The target is a type II toxin-antitoxin system PemK/MazF family toxin from Microbacterium.

Target sequence: MTVPIRLGGLYWVPDSAVSLPPRTLKERTLHPKRPFLVISNDEVNTAEEWPIVLGFPLTTSHDFATSFCVKLERGVCPLPEECWVQVPLLQPLAKTKLVEYVGPLAANFVEEVKLKLVTYTDNLS

Starting binder sequence: SPEQALKQFFKFQLKIYKKQGKDPDFLEFIMNSFKKAFEEFKGNPELAKIFEKTFQEFEKLIKS

Structure prediction before any mutation:
């Protein structure tokens, strides 16, 4: 069964597939899976020969939320808890690790995430 | 193109690294994420060359 991969899609991924800074590894909660937001464009996402997507992990831990994270309140997406999109942890992820499609993140939140990424990287110049 | 997306990704990573004050924890995160990604290219030598070249350019910028 092939999982469709689209910009703005939320996916469950194995927790071990996600890279985290060493400091946060010490406090890492033992979860079998973690949500991941795909932000790569659909040319990348649908290219069969290209093995990765780009995206951000989500966290339910308030202690790891920063001003550059995007908060998703309970009920905003198909996740059972409030969570934060960790924009500073933009990373590549193997397409094969996108094991279950959760659902689309609403377009306004996708645009907020994109804006935070641009603002955080000062990429407008 | 996927190649342009990869170059843009490394450009974002360089700016994030600088924004984090060149934090060695964050650099380790970046390098670990690249290492994981590179493993996915082993089945396609042409794409592996693109990834490796782009990554080497990033490493030079980090060290400069």
């Amino acid at each position: 069964m092939t999982v469709p991969i689209r910009l703005g899609g939320l996916y469950w991924v194995p927790d071990s597939a996600v890279s985290l800074p060493p400091r946060t590894l010490k406090e890492r909660t033992l979860h079998p899976k973690r949500p991941f937001l795909v932000i790569s464009n659909d040319e990348v996402n649908t290219a069969e020969e290209w093995p990765i997507v780009l995206g951000f992990p989500l966290t339910t831990s308030h202690d790891f939320a920063t001003s550059f994270c995007v908060k998703l309140e309970r009920g905003v997406c198909p996740l059972p808890e409030e969570c934060w999109v960790q924009v500073p942890l933009l990373q590549p992820l193997a397409k094969t690790k996108l094991v279950e499609y959760v659902g689309p993140l609403a377009a306004n939140f996708v645009e907020e995430v994109k804006l935070k990424l641009v603002t955080y990287t000062d990429n407008l110049s | 193109s996927p190649e342009q997306a990869l170059k843009q990704f490394f450009k974002f990573q360089l700016k994030i690294y600088k924004k984090q004050g060149k934090d060695p924890d964050f650099l380790e995160f970046i390098m670990n994420s690249f290492k994981k990604a590179f493993e996915e290219f082993k089945g396609n030598p042409e794409l592996a060359k693109i990834f490796e070249k782009t990554f080497q350019e990033f490493e030079k910028l980090i060290k400069s």

All structures here are computed, and every effect on binding comes from a calculated interface score rather than an experiment.

## Candidate 1

Problem: The starting binder is the template, the design to beat. Its E28 rests against target P22. What does the mutation E28M do?

Solution: The candidate is predicted to bind worse. M28 makes no lasting contact, and binder L47 loses target E49. Glutamate may suit a spot so near the positively charged target R23.

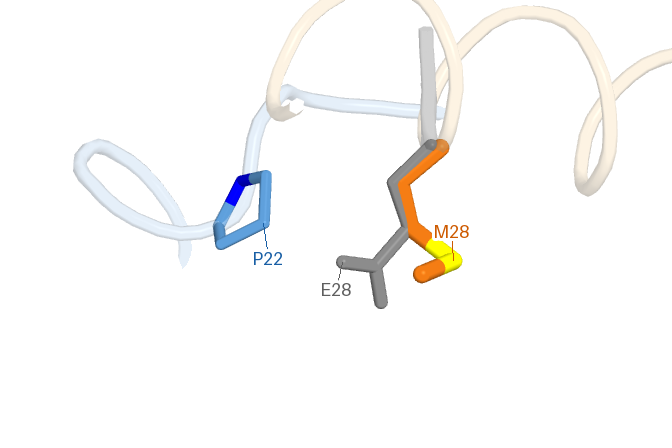
Binder E28M beside target P22, with the old side chain gray, the new one orange and target residues blue. The close-ups each come from a single predicted structure, whose polar contacts are dashed; some don't hold up in repeat predictions, and the text doesn't count them.

## Candidate 2

Problem: Binder F26 touches target P88, while binder F41 lies against target W50, P51 and I52. How does F26W+F41Y fare?

Solution: It comes out behind in the prediction. W26 adds target P21 and L89, but Y41 keeps only P51. Tyrosine's hydroxyl may fit this hydrophobic patch poorly, though neither mutation is tested alone.

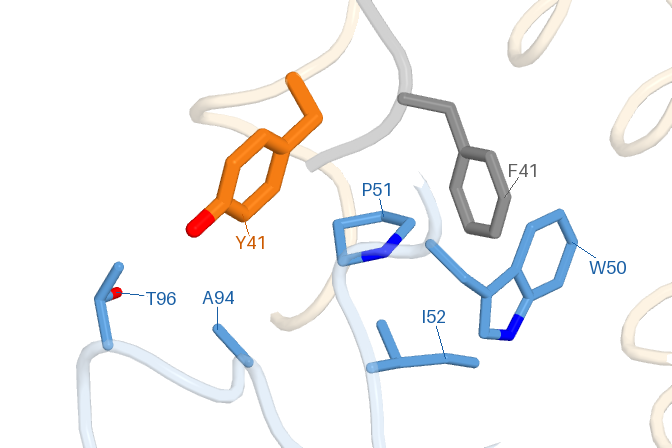
Binder F41Y with target W50, P51, I52, A94 and T96.

## Candidate 3

Problem: Binder I16 contacts target Y120 and T121, and binder E46 has no regular partner. What follows from I16A+E46R?

Solution: Predicted binding is stronger, and this becomes the template. A16 retains only Y120, R46 grazes target E49, and binder F38 gains target I52. A smaller residue may let the first helix settle, or the charge reversal may suit acidic E49.

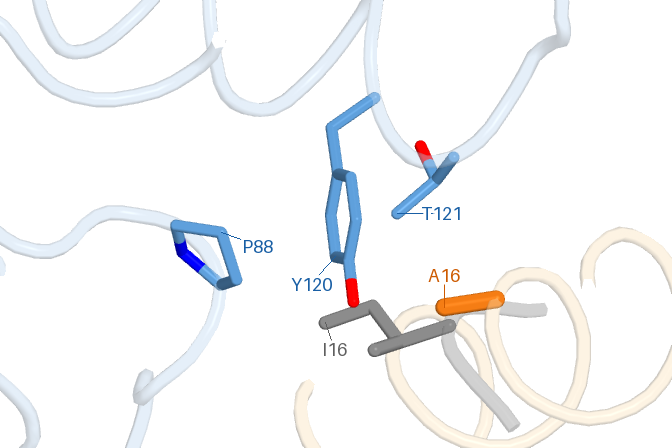
Binder I16A with target P88, Y120 and T121.

## Candidate 4

Problem: Binder P2 sits on target W50, binder D23 brushes target R23, and binder L47 meets target P51. What happens with P2D+D23E+L47F?

Solution: The candidate is far less likely to bind, by the model. It has no reliable placement on the target, so contacts cannot explain the result. A charge beside W50 or crowding at binder position 47 might contribute.

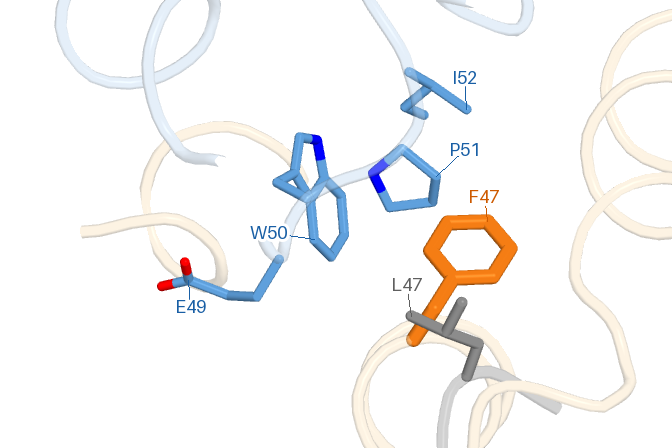
Binder L47F with target E49, W50, P51 and I52.

## Candidate 5

Problem: Binder E28 touches target P22, and binder A37 touches target P92 and L93. How does E28M+A37M compare with the template?

Solution: It is inferior by the score. Both methionines keep those partners, but binder Q13 and K36 lose hydrogen bonds to the backbone of target L90 and V18, respectively. M37 may push the chains apart, although E28M is already unfavorable alone.

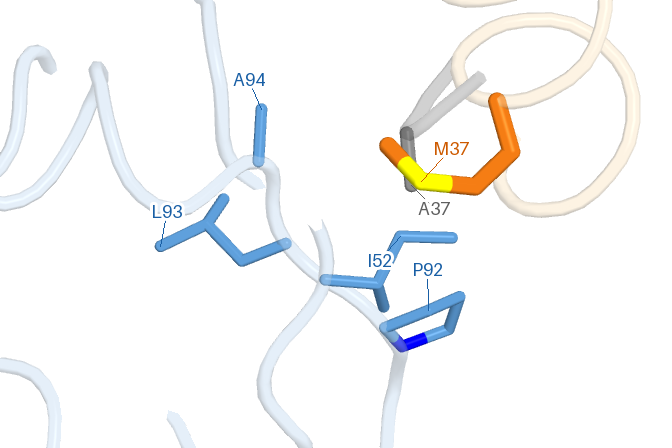
Binder A37M with target I52, P92, L93 and A94.

## Candidate 6

Problem: Binder D25 forms a salt bridge with target R23. Binder S33 skims target S19, Q91 and P92, and binder F38 leans on target W50 and I52. What does D25E+S33D+F38K bring?

Solution: Predicted binding is much weaker. D33 hydrogen-bonds to S19, but E25 loses the salt bridge and K38 has no stable contact. Giving up both an ion pair and hydrophobic packing probably outweighs one new hydrogen bond.

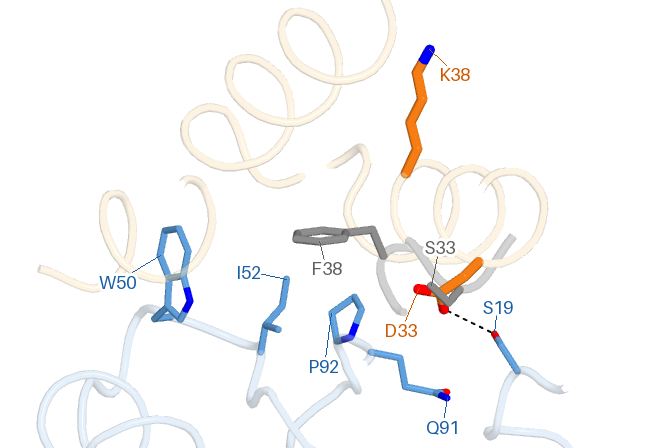
Binder S33D and F38K with target S19, W50, I52, Q91 and P92.

## Candidate 7

Problem: Binder S33 lightly contacts target S19, Q91 and P92. Binder K36 touches target A17 and hydrogen-bonds to the backbone of target S16 and V18, near the like charge of target R28. What is the effect of S33Q+K36R?

Solution: The candidate is predicted to bind worse. Q33 lies against Q91 and P92, while R36 bonds instead to S19 and the A17 backbone. Binder A37, F38 and E40 each lose a contact, suggesting that the larger side chains shift the second helix.

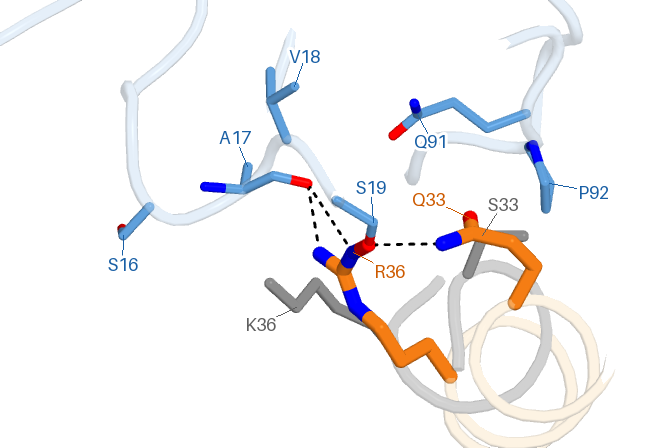
Binder S33Q and K36R with target S16, A17, V18, S19, Q91 and P92.

## Candidate 8

Problem: Binder F9 covers target L54, L90, Q91 and P92. Binder Q13 hydrogen-bonds to the L90 backbone, and binder Q20 to target Y120. Where does F9L+Q13S+Q20E land?

Solution: It comes out ahead in the prediction and becomes the template. L9 keeps all but Q91, S13 loses its contact, and E20 preserves the Y120 bond. Binder F12 gains L90 and Y120, so smaller neighbors may let its ring seat more closely. No single mutation can be credited.

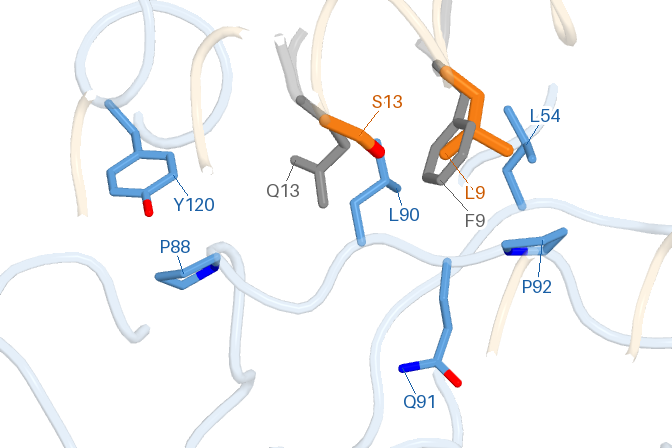
Binder F9L and Q13S with target L54, P88, L90, Q91, P92 and Y120.

## Candidate 9

Problem: Binder E20 hydrogen-bonds to target Y120, and binder F26 now touches target L89. What does E20S+F26W change?

Solution: Predicted binding is about the same, and the template stays. S20 loses the bond, while W26 adds target P21 and P88. The effects may cancel, or both may be small. Either way, suspicion in candidate 2 shifts toward F41Y.

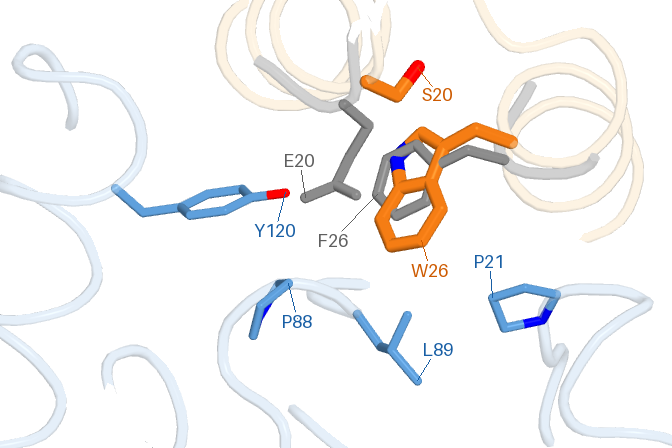
Binder E20S and F26W with target P21, P88, L89 and Y120.

## Candidate 10

Problem: Binder K19 lies along target F68 and Y120. What does K19R do?

Solution: The two designs are roughly level by the score, so K19 remains. R19 keeps both partners, reaches target L124 and hydrogen-bonds to the Y120 backbone. Either long, positive side chain seems adequate, and extra contacts need not bring a gain.

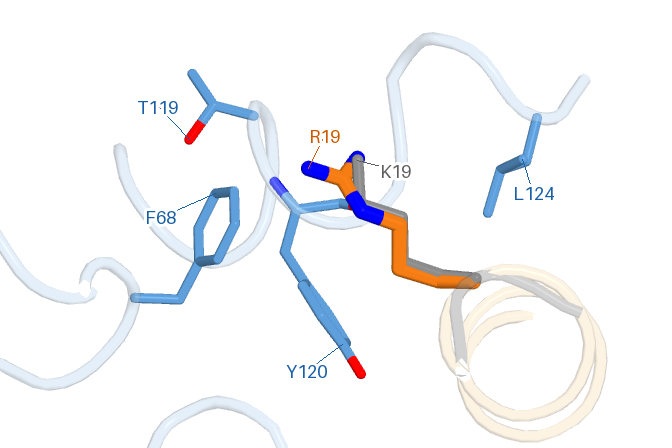
Binder K19R with target F68, T119, Y120 and L124.

## Candidate 11

Problem: Binder N44, in a loop, just reaches target E49, and binder L47 rests on target W50. How does N44G+L47K fare?

Solution: It is less likely to bind, by the model. G44 loses its contact, and K47 leaves W50 for a salt bridge and backbone hydrogen bond with E49. An exposed ion pair may not repay the lost packing, and glycine may loosen the loop.

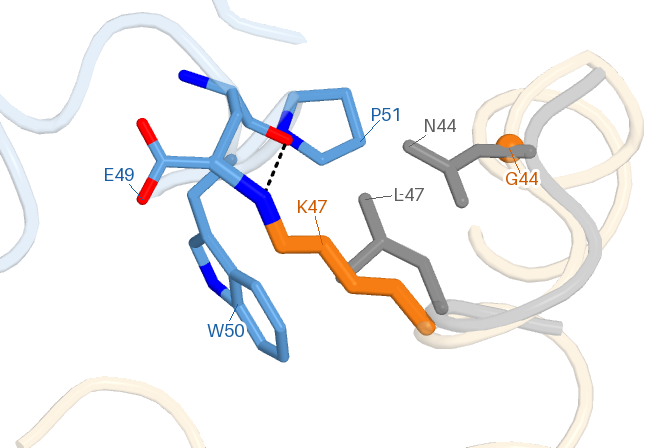
Binder N44G and L47K with target E49, W50 and P51.

## Candidate 12

Problem: Binder A16 sits against target Y120. What follows from A16L?

Solution: Predicted binding is weaker. L16 adds target P88, but binder K19 loses target F68 and Y120, and binder S33 loses its backbone bond to target S19. Extra bulk probably displaces the first helix, in keeping with candidate 3.

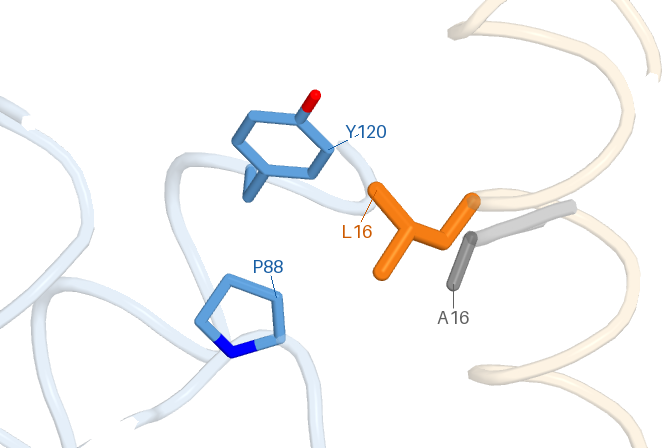
Binder A16L with target P88 and Y120.

## Candidate 13

Problem: Binder K15 contacts target T121, and binder E40 contacts target P51 and A94. What happens with K15Y+E40K?

Solution: The candidate falls far behind in the prediction. Y15 moves to target Y120, while K40 keeps both partners and adds target I52. These contacts do not explain the drop. Repulsion is possible, since binder E40 pairs with target K97 in candidate 2.

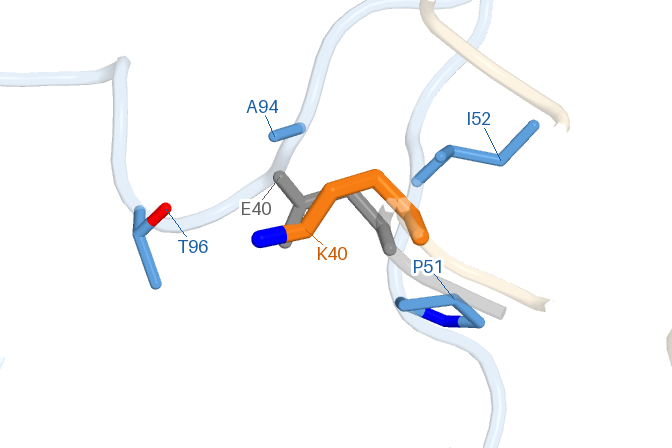
Binder E40K with target P51, I52, A94 and T96.

## Candidate 14

Problem: Binder P2 touches target E43 and W50. Binder F12 packs against target L90, L117, Y120 and T121, and binder E20 hydrogen-bonds to Y120. How does P2K+F12K+E20H compare?

Solution: It is predicted to bind far worse, and the model cannot place it with confidence. Burying a charge where F12 sits is a plausible cause, although the three mutations cannot be separated.

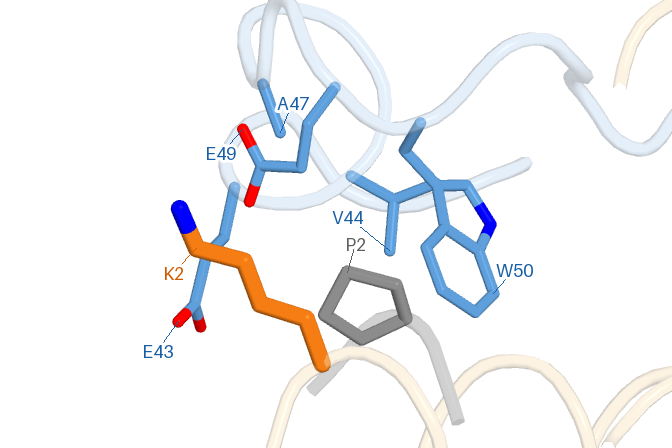
Binder P2K with target E43, V44, A47, E49 and W50.

## Candidate 15

Problem: Binder E3 lies against target W50 in the template. What does E3H do?

Solution: The candidate is superior by the score and becomes the template. H3 only grazes W50, so packing does not explain the gain. Removing a negative charge may help in a region that holds target E43 and E49.

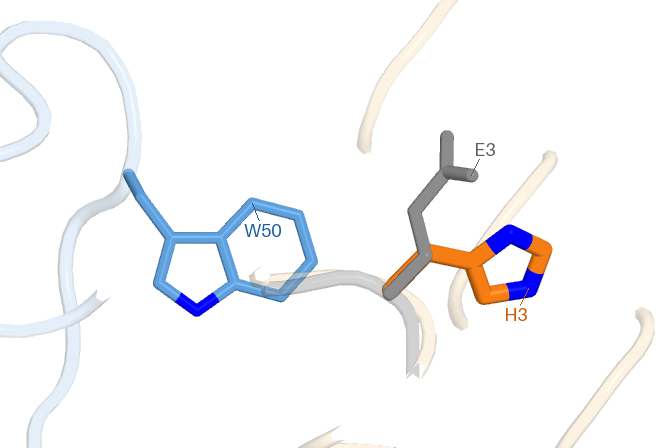
Binder E3H with target W50.

## Candidate 16

Problem: Binder Q4 has no regular contact with the target. What is the effect of Q4E?

Solution: Predicted binding is essentially unchanged, and Q4 stays. E4 also finds no partner, so this position probably lies too far from the target for its charge to matter.

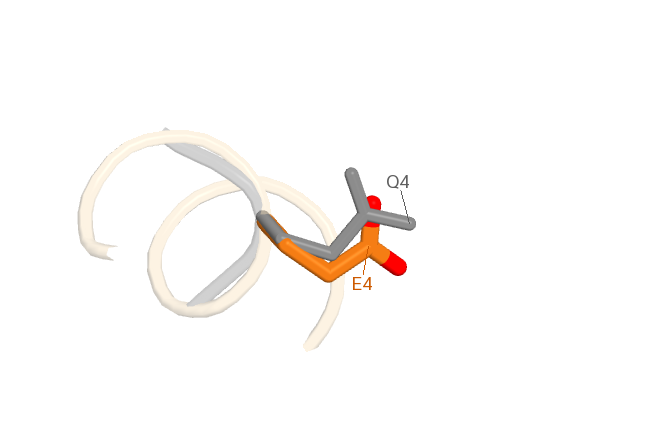
Binder Q4E, with no target residue near enough to draw.

## Candidate 17

Problem: Binder K19 touches target F68 and Y120, and binder F41 covers target W50, P51 and I52. Where does K19R+F41G land?

Solution: It comes out behind in the prediction. R19 loses F68 but bonds to the Y120 backbone. G41 scarcely reaches P51, and binder R46 loses its salt bridge to target E49. Since K19R alone changes little, removing the aromatic ring is the likely cause.

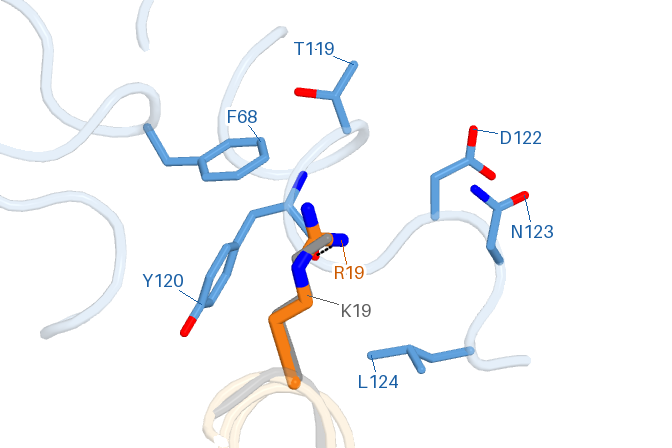
Binder K19R with target F68, T119, Y120, D122, N123 and L124.

## Candidate 18

Problem: Binder D23 brushes target R23, and binder E40 meets target P51 and A94. Binder F29 nestles among target S19, L20, P21, L89 and Q91. What does D23G+F29K+E40A bring?

Solution: The candidate is much less likely to bind, by the model, and no dependable arrangement emerges. Lysine probably suits the largely hydrophobic site of F29 poorly, though the other mutations may contribute.

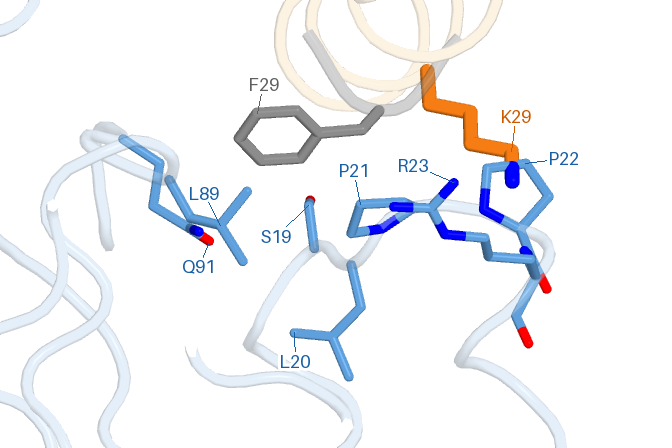
Binder F29K, laid onto the template's pose, with target S19, L20, P21, P22, R23, L89 and Q91.

## Candidate 19

Problem: Binder P2 touches target E43 and W50, binder L6 also touches W50, and binder K19 touches target F68 and Y120. How does P2V+L6E+K19R fare?

Solution: It is inferior by the score. V2 trades E43 for target V44, E6 stays on W50, and R19 loses F68 but bonds to the backbone of target T119 and Y120. Glutamate may be a poor partner for tryptophan in this acidic region, though P2V could also matter.

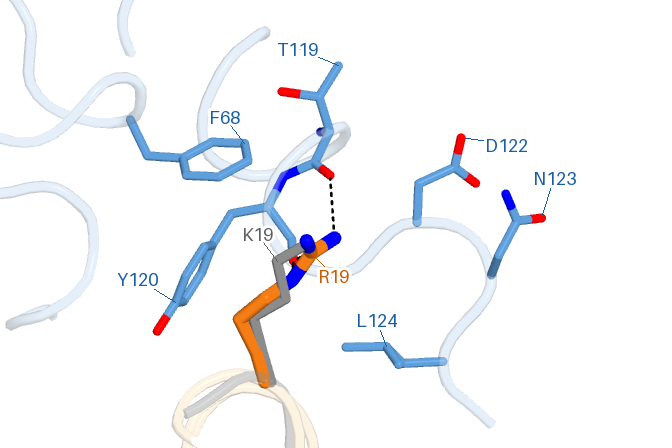
Binder K19R beside target F68, T119, Y120, D122, N123 and L124.

## The best design and what the target favors

The best design is candidate 15, which carries E3H+F9L+Q13S+I16A+Q20E+E46R. It is predicted to bind far better than the start, with a confidently modelled interface.

Final binder sequence: SPHQALKQLFKFSLKAYKKEGKDPDFLEFIMNSFKKAFEEFKGNPRLAKIFEKTFQEFEKLIKS

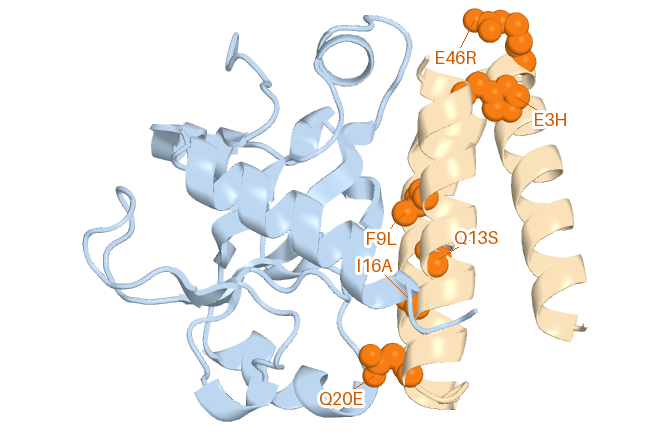
The final complex, with the target pale blue, the binder pale orange and side chains that differ from the start as orange spheres.

The predictions favor hydrophobic side chains at three sites. Binder L9 and F12 cover the surface formed by target L54, L90, P92, L117, Y120 and T121. Binder F29 fits between target S19 to P21 and L89. Binder P2, L6, F41 and L47 gather around target W50, with F41 extending to P51 and I52.

Around these anchors, the model prefers a small residue at binder position 16 and histidine over glutamate at 3. On weaker evidence, it favors small residues at binder 13, 33 and 37, glutamate at 28 and 40, lysine at 36 for the target backbone, and arginine at 46 for target E49. Binder positions 4, 19, 20 and 26 appear more tolerant.

The predictions argue against charging the hydrophobic anchors, removing the ring at binder 41, or adding bulk where the helices lie close to the target. Most of this evidence comes from combined mutations, so the overall pattern is firmer than any single assignment.